The target was the thiamine-binding protein domain-containing protein from bacteria.

Target sequence: MVLLEFSMFPLGKGESVSPYVARCLKIIDDSGLDYRLHAMGTVIEGEIAQVLAVLQQCLEELATDCDRIACSAKLDYRKGASGSLSGKVARVEQQLGRSLKKGV

Starting antibody Fv, numbered sequentially along each chain: VH: QVQLVQSGAEVKKPGASVKVSCKASGYEFKFHHLHWVRQAPGQGLEWMGYIMPRLGLTKYAQNFQDRVTMTRDTSISTAYMELSRLRSDDTAVYYCARLYIGYRRSTEPYWGQGTTVTVSS VL: DIVMSQSPSSLSASVGDRVTITCKSSQSLQSFFSDRDYLAWYQQKPGKSPKLLIYWASTRASGVPDRFSGSGSGTDFTLTISSLQPEDFATYYCQQLSSTATFGQGTKLEIK

Backbone model:
């Protein structure tokens, strides 16, 4: 299980990035993966291959008509919660939440 | 309206392969995982794997890892499941299914009608 | 693979009875956000595809009667039918959907 937090937007468009963010949100929503929106990007939960595929698809989608794309991504790997990660999972969730809020 | 339409029933001999198709309509085929699930007569549901159609990324259940191949053709919104080295205990109904896990949408699974595969000597 | 274990494998009951079915997963199904568990319950009648009853461990799917309820978290989950109706005699499956979609072995609910 992996959390992927990322933000992705074009550079040099000189206009609102909202249409480009909306294209990525459609890919994320259609993926069927669990996700949360926040002010500085999106957090997605899934397997390694699934979350990286969403990231790749978003980048490829914007690359069709954008010459330069900025992306910040943070991955947090969680090996199931069968007790070996209980304390570490709680601490990682706090760090990830703080990182998301501070990115403003 | 989401529809998953599967290919017709097949009869195979042990050692052969079978390839089942699943044609999707009514949604964005390339962006949604498609799962394959089988059910032997009188038995439970057995998950076989999924494919993510846009990239062709797959994950297979451990029991099928060395015999199953899942592919797709995004131009015709069709997924395929091929099972090789068939045995008599592979006799089952094979389903494709779009299963839901996302946060923002209500959960609504969609199942194909099923494809009966009979493996007999 | 995440292994799902259901209990019991079969159950005989009468109309009006309260029944419970349990499901255990080999790994926690709790989301990173800790606000849901990736566990669903399905009902299947002979010759039909499975019908979703419960998702996220405890949320009823649209159109499902309120006599069906789900509970539990982490690795241990329960489906409860508070007052059996004639149409509830079927096979029930738990399913994890955290990253893959493995099923429990099923519980056949029969008329006593």

Every structure and every effect on binding described here was computed, not measured.

The first mutant combined heavy I101F in CDR-H3 with light Q30H in CDR-L1, and its predicted affinity was lower than that of the start. Heavy I101 had grazed target G32, L33 and D34, and light Q30 had only brushed target E45. The mutant could not be placed reliably on the target, so neither mutation could be singled out, although crowding by the larger rings was one possibility. The start remained the running best.

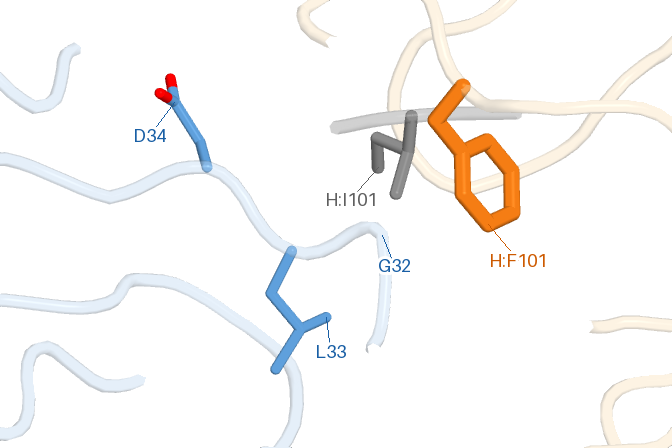
Heavy I101F beside target G32, L33 and D34, with the old side chain in gray, the new one in orange and target residues in blue. These views use one predicted model apiece and draw its polar contacts as dashes; the text goes by what most predictions agree on, which may be fewer bonds.

Heavy R104G, in CDR-H3, left predicted affinity about the same and was not kept. The arginine had lain against target Y35 and hydrogen-bonded to it. Glycine made no lasting contact, and neighboring heavy R105 stopped packing against target D29. In this setting the arginine's contacts apparently added little on balance.

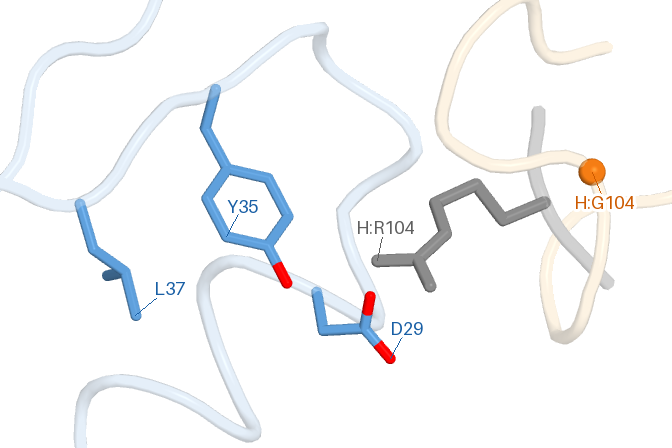
Heavy R104G with target D29, Y35 and L37.

With light F32G, in CDR-L1, predicted affinity was lower. The phenylalanine had rested against target L3 and E45, with a backbone hydrogen bond to the latter. No dependable binding geometry emerged for the mutant, which was set aside. Glycine removes the side chain and loosens the backbone, and either effect could have weakened the loop's hold.

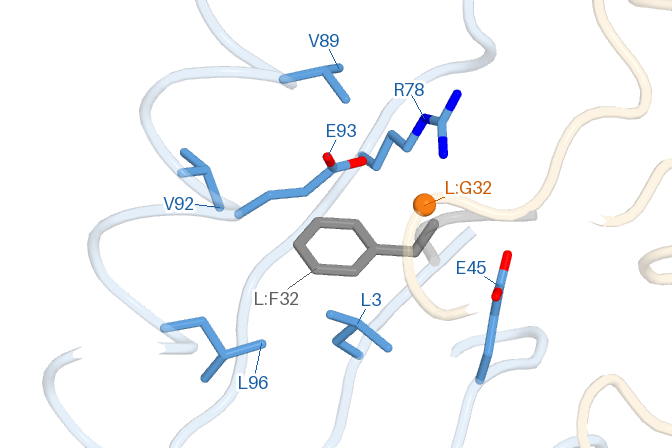
Light F32G laid onto the earlier design's pose, near target L3, E45 and R78.

Heavy Y100A, in CDR-H3, gave higher predicted affinity and became the running best. The tyrosine had made no consistent contact, whereas alanine packed against target G32. Heavy R104 also gained a salt bridge to target D29, although packing was lost between heavy M52 and target A53 and between heavy R105 and target D29. A glycine leaves the target's backbone open to close approach, and the small methyl group probably let the loop settle against it.

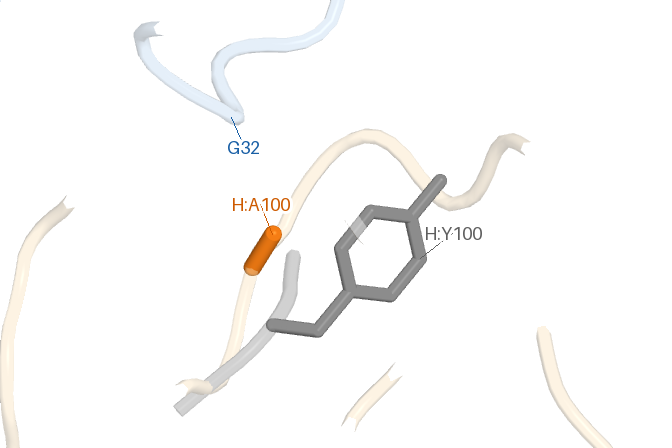
Heavy Y100A with target G32.

Heavy S106N was paired with light F32Q. Predicted affinity was higher, and both were carried forward. The serine had hydrogen-bonded to target D29, and asparagine reached target D30 as well. Light Q32 gave up the ring's packing against target M1, V2 and R78, but kept the contacts with target L3 and E45 and added hydrogen bonds to E45 and the M1 backbone. Nearby, light S31 gained a hydrogen bond to target E45 and light F33 packed against target D34 and Y35, while light D35 lost its salt bridge to target R36. An amide plausibly suited this partly polar patch, but the effects of the two mutations could not be separated.

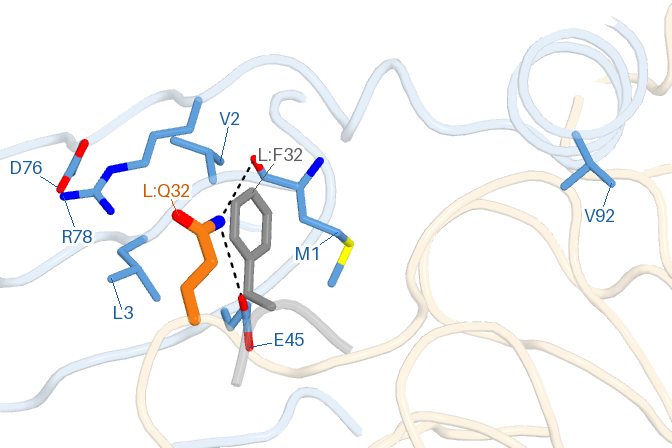
Light F32Q among target M1, V2, L3, E45 and R78.

For heavy A100Q with heavy I101N, predicted affinity was far lower, and the running best stood. Heavy A100 had sat against target G32, while heavy I101 had by now formed a backbone-to-backbone hydrogen bond with that glycine and packed against target L33. The mutant had no reliable pose. A longer side chain at heavy 100 may have prevented close approach, and a polar one at heavy 101 may have been a poor partner for leucine.

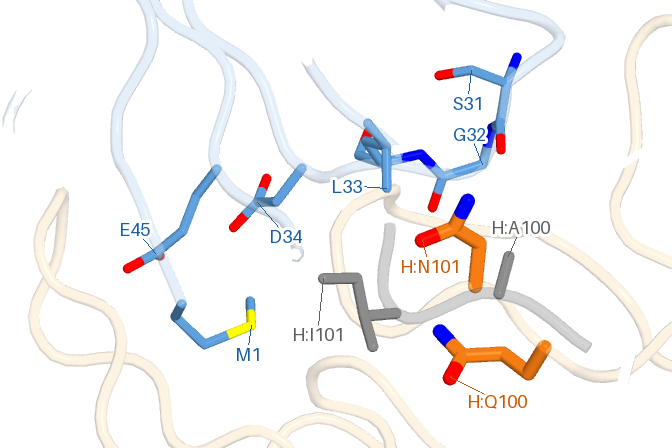
Heavy A100Q and I101N laid onto the earlier design's pose, near target S31, G32, L33 and D34.

Heavy Y50F and heavy K59Q, both in CDR-H2, together made predicted affinity much lower and were dropped. The tyrosine had hydrogen-bonded to target E47 and leaned on target Q50, and the lysine had formed a salt bridge with the same glutamate. The mutant's position on the target was uncertain, but removing both a hydroxyl and a positive charge from around one carboxylate was a likely cause.

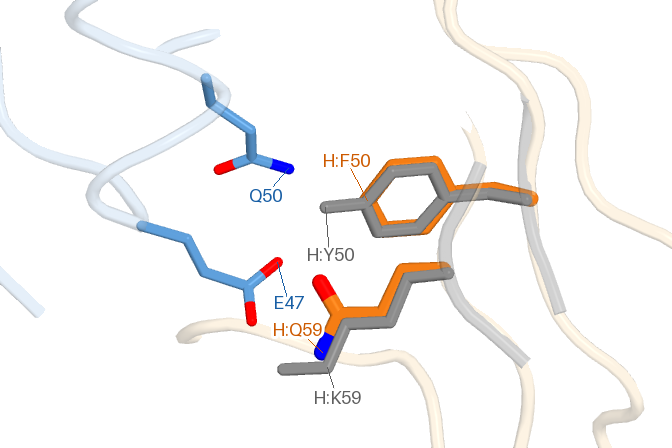
Heavy Y50F and K59Q laid onto the earlier design's pose, with target E47 and Q50.

The mutant carrying heavy R104M had far lower predicted affinity and was not retained. In the running best, the arginine formed a salt bridge with target D29, hydrogen-bonded to the backbone of target D29 and L33, and packed against target Y35. Methionine only skimmed D29 and Y35. The backbone bonds from heavy I101 and G102 to target G32 also vanished, as did the bond from heavy N106 to target D29. Glycine had been tolerated here before heavy Y100A, which suggested that the arginine became an anchor only once the loop had resettled.

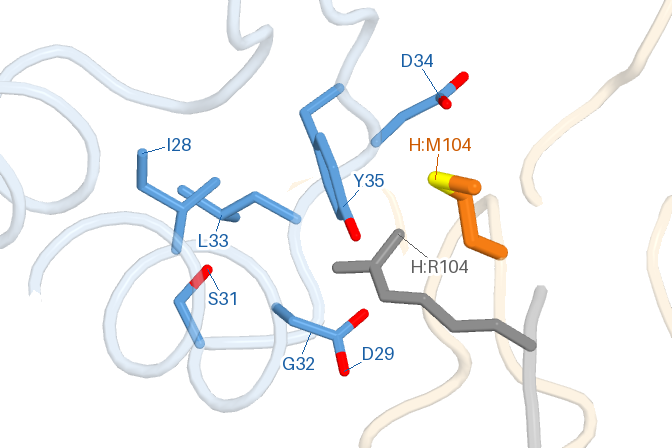
Heavy R104M with target D29, G32, L33 and Y35.

Light F33W in CDR-L1 came with light S99R in CDR-L3, and predicted affinity was much lower. Light F33 had nestled among target L3, D34, Y35, R36 and E45, whereas light S99 had scarcely reached target M1 and E47. Either larger side chain might have been hard to accommodate, but without a trustworthy pose the cause stayed open. Neither was kept.

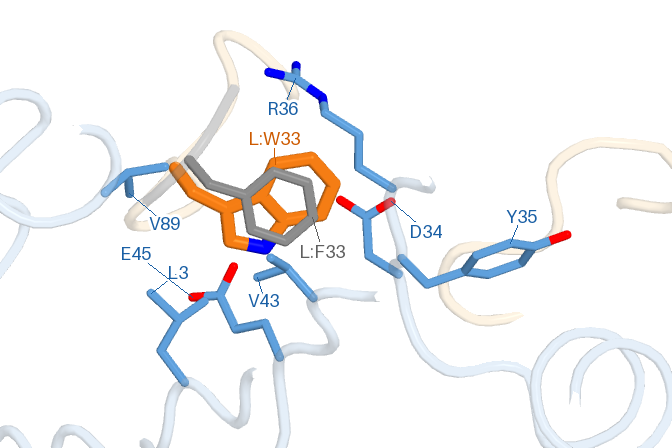
Light F33W among target L3, D34, Y35, R36, V43 and E45.

After heavy H33F, in CDR-H1, predicted affinity was higher, and this mutant became the running best. Both rings packed against target Q50, so the local contact explained little. The gains appeared in CDR-H2, where heavy M52 met target Q57 and heavy L57 met target A49. The larger, less polar ring may have seated the neighboring loop better on that helix.

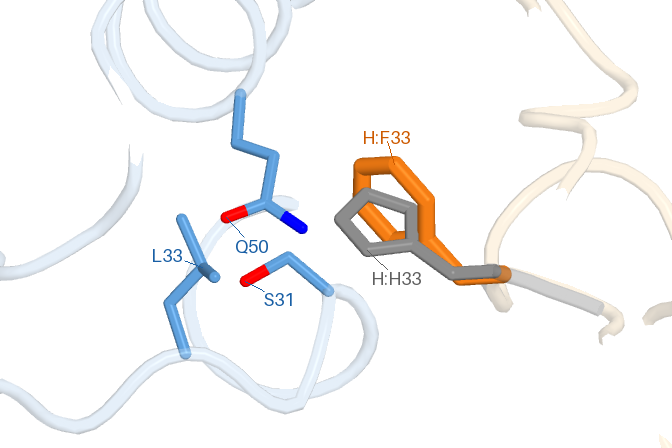
Heavy H33F with target S31, L33 and Q50.

Heavy H32T together with heavy N106S gave higher predicted affinity, and both entered the running best. Threonine kept the histidine's hydrogen bond to the backbone of target D30 without its packing, and the restored serine bonded to target D29 but not D30. Heavy E28 now lay against target D30 and heavy I101 against target D34. Heavy R54 moved its salt bridge from target E61 to E60, and light Q32 lost a hydrogen bond to target E45. The smaller side chains may have allowed a better overall fit, and the asparagine's additional bond appeared dispensable.

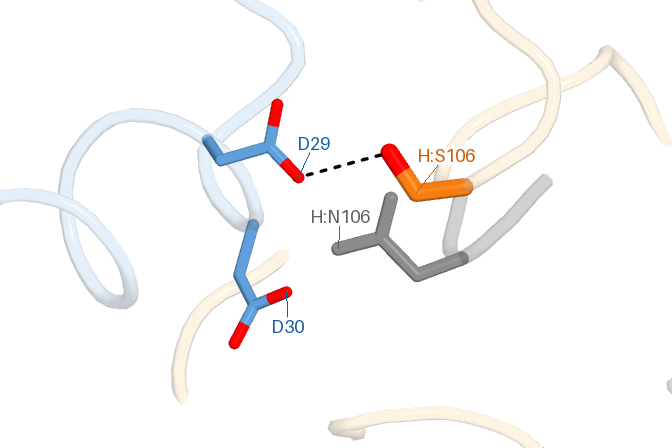
Heavy N106S with target D29 and D30.

Light Y38A, in CDR-L1, lowered predicted affinity and was discarded. The tyrosine had packed against target M1, D34 and E45 and hydrogen-bonded to both acids. Alanine held none of these contacts, and light Q32 also stopped packing against target E45, while distant heavy E28 lost a salt bridge to target K26. A ring tipped with a hydroxyl seemed well matched to this acidic patch.

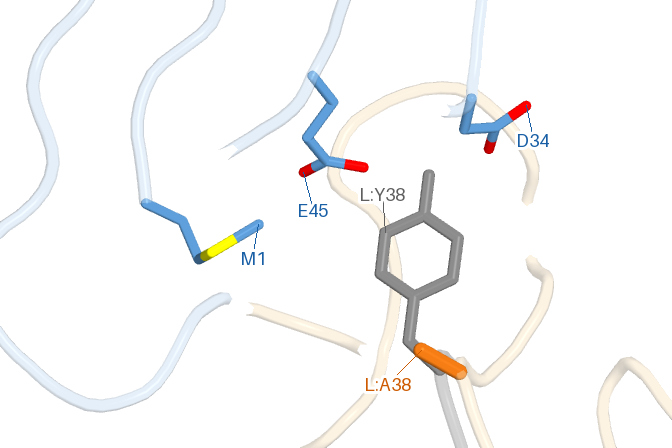
Light Y38A with target M1, D34 and E45.

Predicted affinity for light Q32S with light F33L was essentially unchanged, so the running best stayed. Serine lost the bond to the backbone of target M1 and the packing against target E45, but retained the contact with target L3 and the backbone hydrogen bond to E45. Leucine reached the same target residues as phenylalanine, suggesting that aromaticity was not essential. Changes elsewhere may have balanced out: light W56 gained contact with target D34, for example, as light R36 lost its salt bridge there.

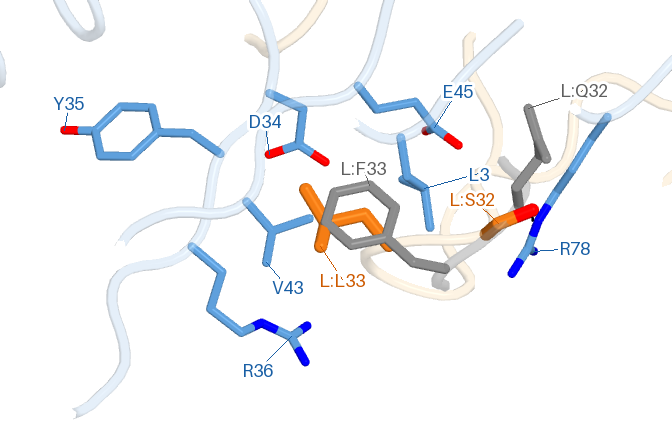
Light Q32S and F33L among target L3, D34, Y35, R36, V43 and E45.

Heavy R54H, in CDR-H2, made no appreciable difference to predicted affinity and was not adopted. Histidine still packed against target Q57 and replaced the salt bridge to target E60 with a hydrogen bond. A polar partner for this glutamate appeared sufficient, even without arginine's full charge.

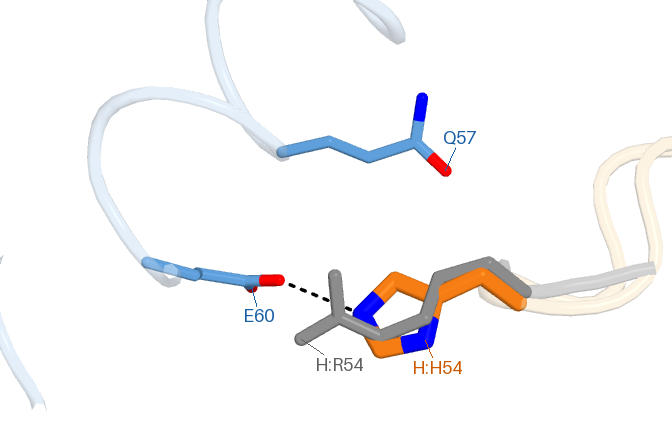
Heavy R54H with target Q57 and E60.

When light Q27H and light S31E were combined in CDR-L1, predicted affinity was lower, and neither went forward. Light 27 made no stable contact in either form. Light S31 had hydrogen-bonded to target E45, whereas glutamate pressed against target M1 and E45, bringing like charges together. Light Q32 and Y38 both lost their packing against that acid. Repulsion was the likeliest explanation, although light S31E was not tested alone.

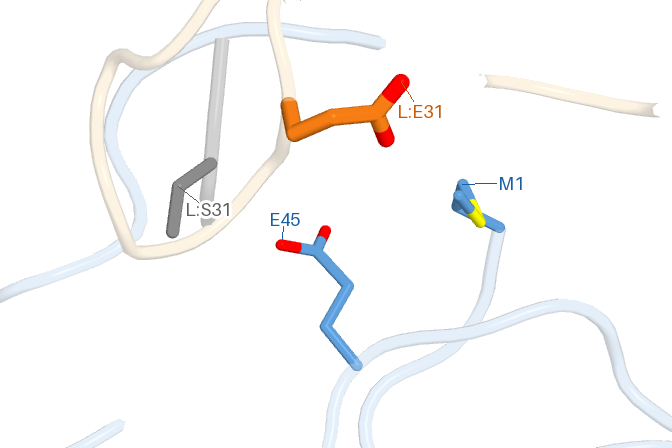
Light S31E with target M1 and E45.

Heavy T32K with heavy F33Q yielded lower predicted affinity, leaving the running best in place. Lysine traded the hydrogen bond to the backbone of target D30 for a salt bridge with its side chain. Glutamine bonded to the backbone of target S31 but no longer packed against target Q50. Heavy M52 shifted from target Q57 to Q50, and heavy R54 from target E60 to E61. The new polar contacts apparently did not repay the lost ring and altered seating, though neither mutation was isolated.

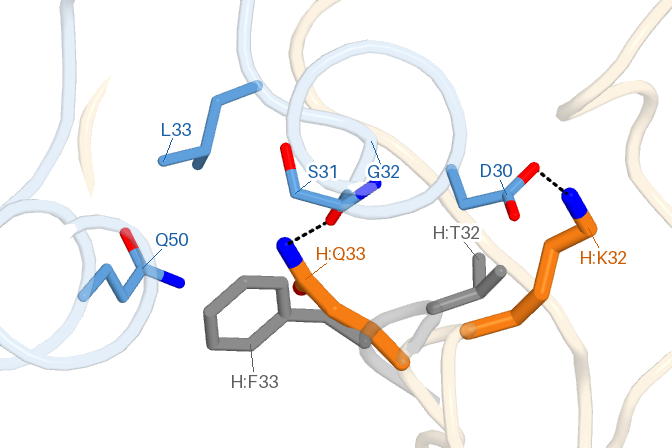
Heavy T32K and F33Q with target D30, S31 and Q50.

For heavy L57D combined with heavy R104Q, predicted affinity was lower, and the pair was set aside. Leucine had packed against target A49, while aspartate found no steady partner. Glutamine preserved the hydrogen bonds to the backbone of target D29 and L33, which methionine had not, but lacked the salt bridge to D29. The loss could have come from the missing nonpolar contact, the missing charge or both.

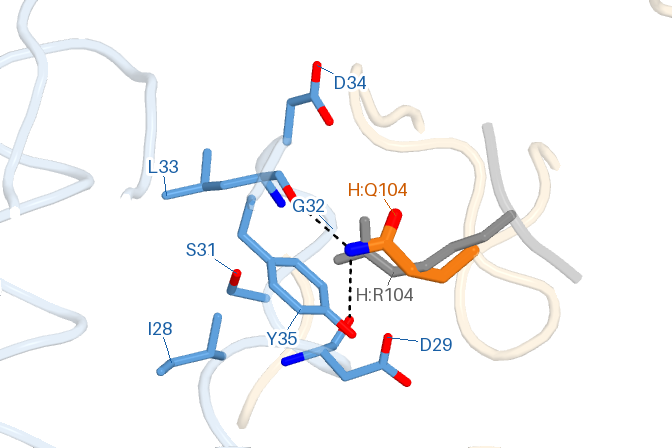
Heavy R104Q with target D29, G32, L33 and Y35.

Heavy G102R, in CDR-H3, resulted in lower predicted affinity and was not kept. Arginine retained the backbone bond to target G32 and added a salt bridge to target D34, along with packing and a hydrogen bond at target Y35. However, heavy I101 came away from target L33, and heavy R104 lost its bond to the backbone of target D29 and its packing against target G32. The added contacts seemed to come at the expense of the neighbors' fit.

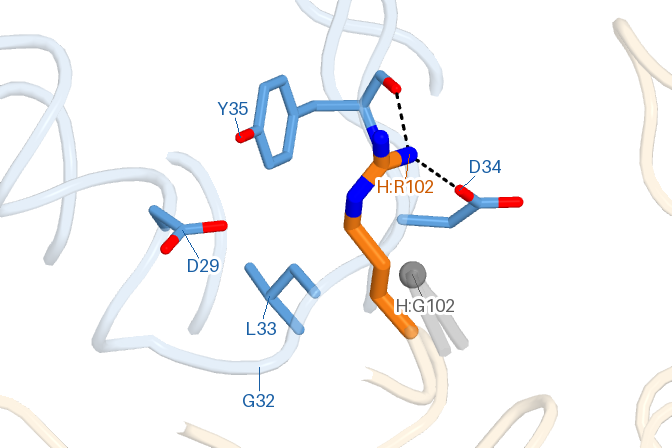
Heavy G102R with target D29, G32, L33, D34 and Y35.

The best design overall carried heavy H32T, H33F and Y100A and light F32Q, with heavy 106 back at serine. Its predicted affinity was far higher than that of the start, and its interface was modelled with confidence.

Its sequence: VH: QVQLVQSGAEVKKPGASVKVSCKASGYEFKFTFLHWVRQAPGQGLEWMGYIMPRLGLTKYAQNFQDRVTMTRDTSISTAYMELSRLRSDDTAVYYCARLAIGYRRSTEPYWGQGTTVTVSS VL: DIVMSQSPSSLSASVGDRVTITCKSSQSLQSQFSDRDYLAWYQQKPGKSPKLLIYWASTRASGVPDRFSGSGSGTDFTLTISSLQPEDFATYYCQQLSSTATFGQGTKLEIK

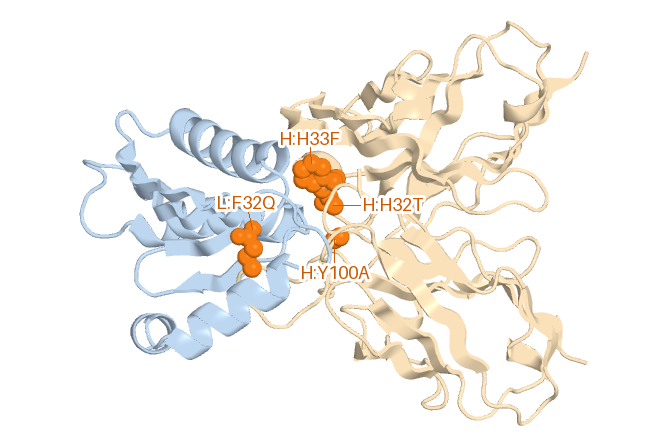
The whole final complex, with the target in pale blue, the binder in pale orange and side chains that differ from the start as orange spheres.

Taken together, the predictions favored a CDR-H3 lying close along target D29 to Y35. That meant a small alanine at heavy 100, isoleucine and glycine at heavy 101 and 102 bonding to the backbone of target G32, and, in that setting, arginine at heavy 104 facing target D29. Beside the loop, they favored a compact hydrogen-bonding residue at heavy 32 and phenylalanine at heavy 33 against target Q50. Heavy Y50 and K59, tested only as a pair, supplied a hydroxyl and a positive charge for target E47, while heavy 54 accepted either arginine or histidine.

On the light chain, the predictions favored uncharged polar residues around target E45: serine at light 31, glutamine or possibly serine at light 32, and tyrosine at light 38. Light 33 was suited by a hydrophobic side chain the size of phenylalanine or leucine. The mutations to avoid were those that added bulk at heavy 100 to 102, put methionine at heavy 104, stripped light 32 or 38 of its side-chain contacts, or placed an acid beside target E45. A new salt bridge did not raise predicted affinity when it came with a disturbance of the existing fit.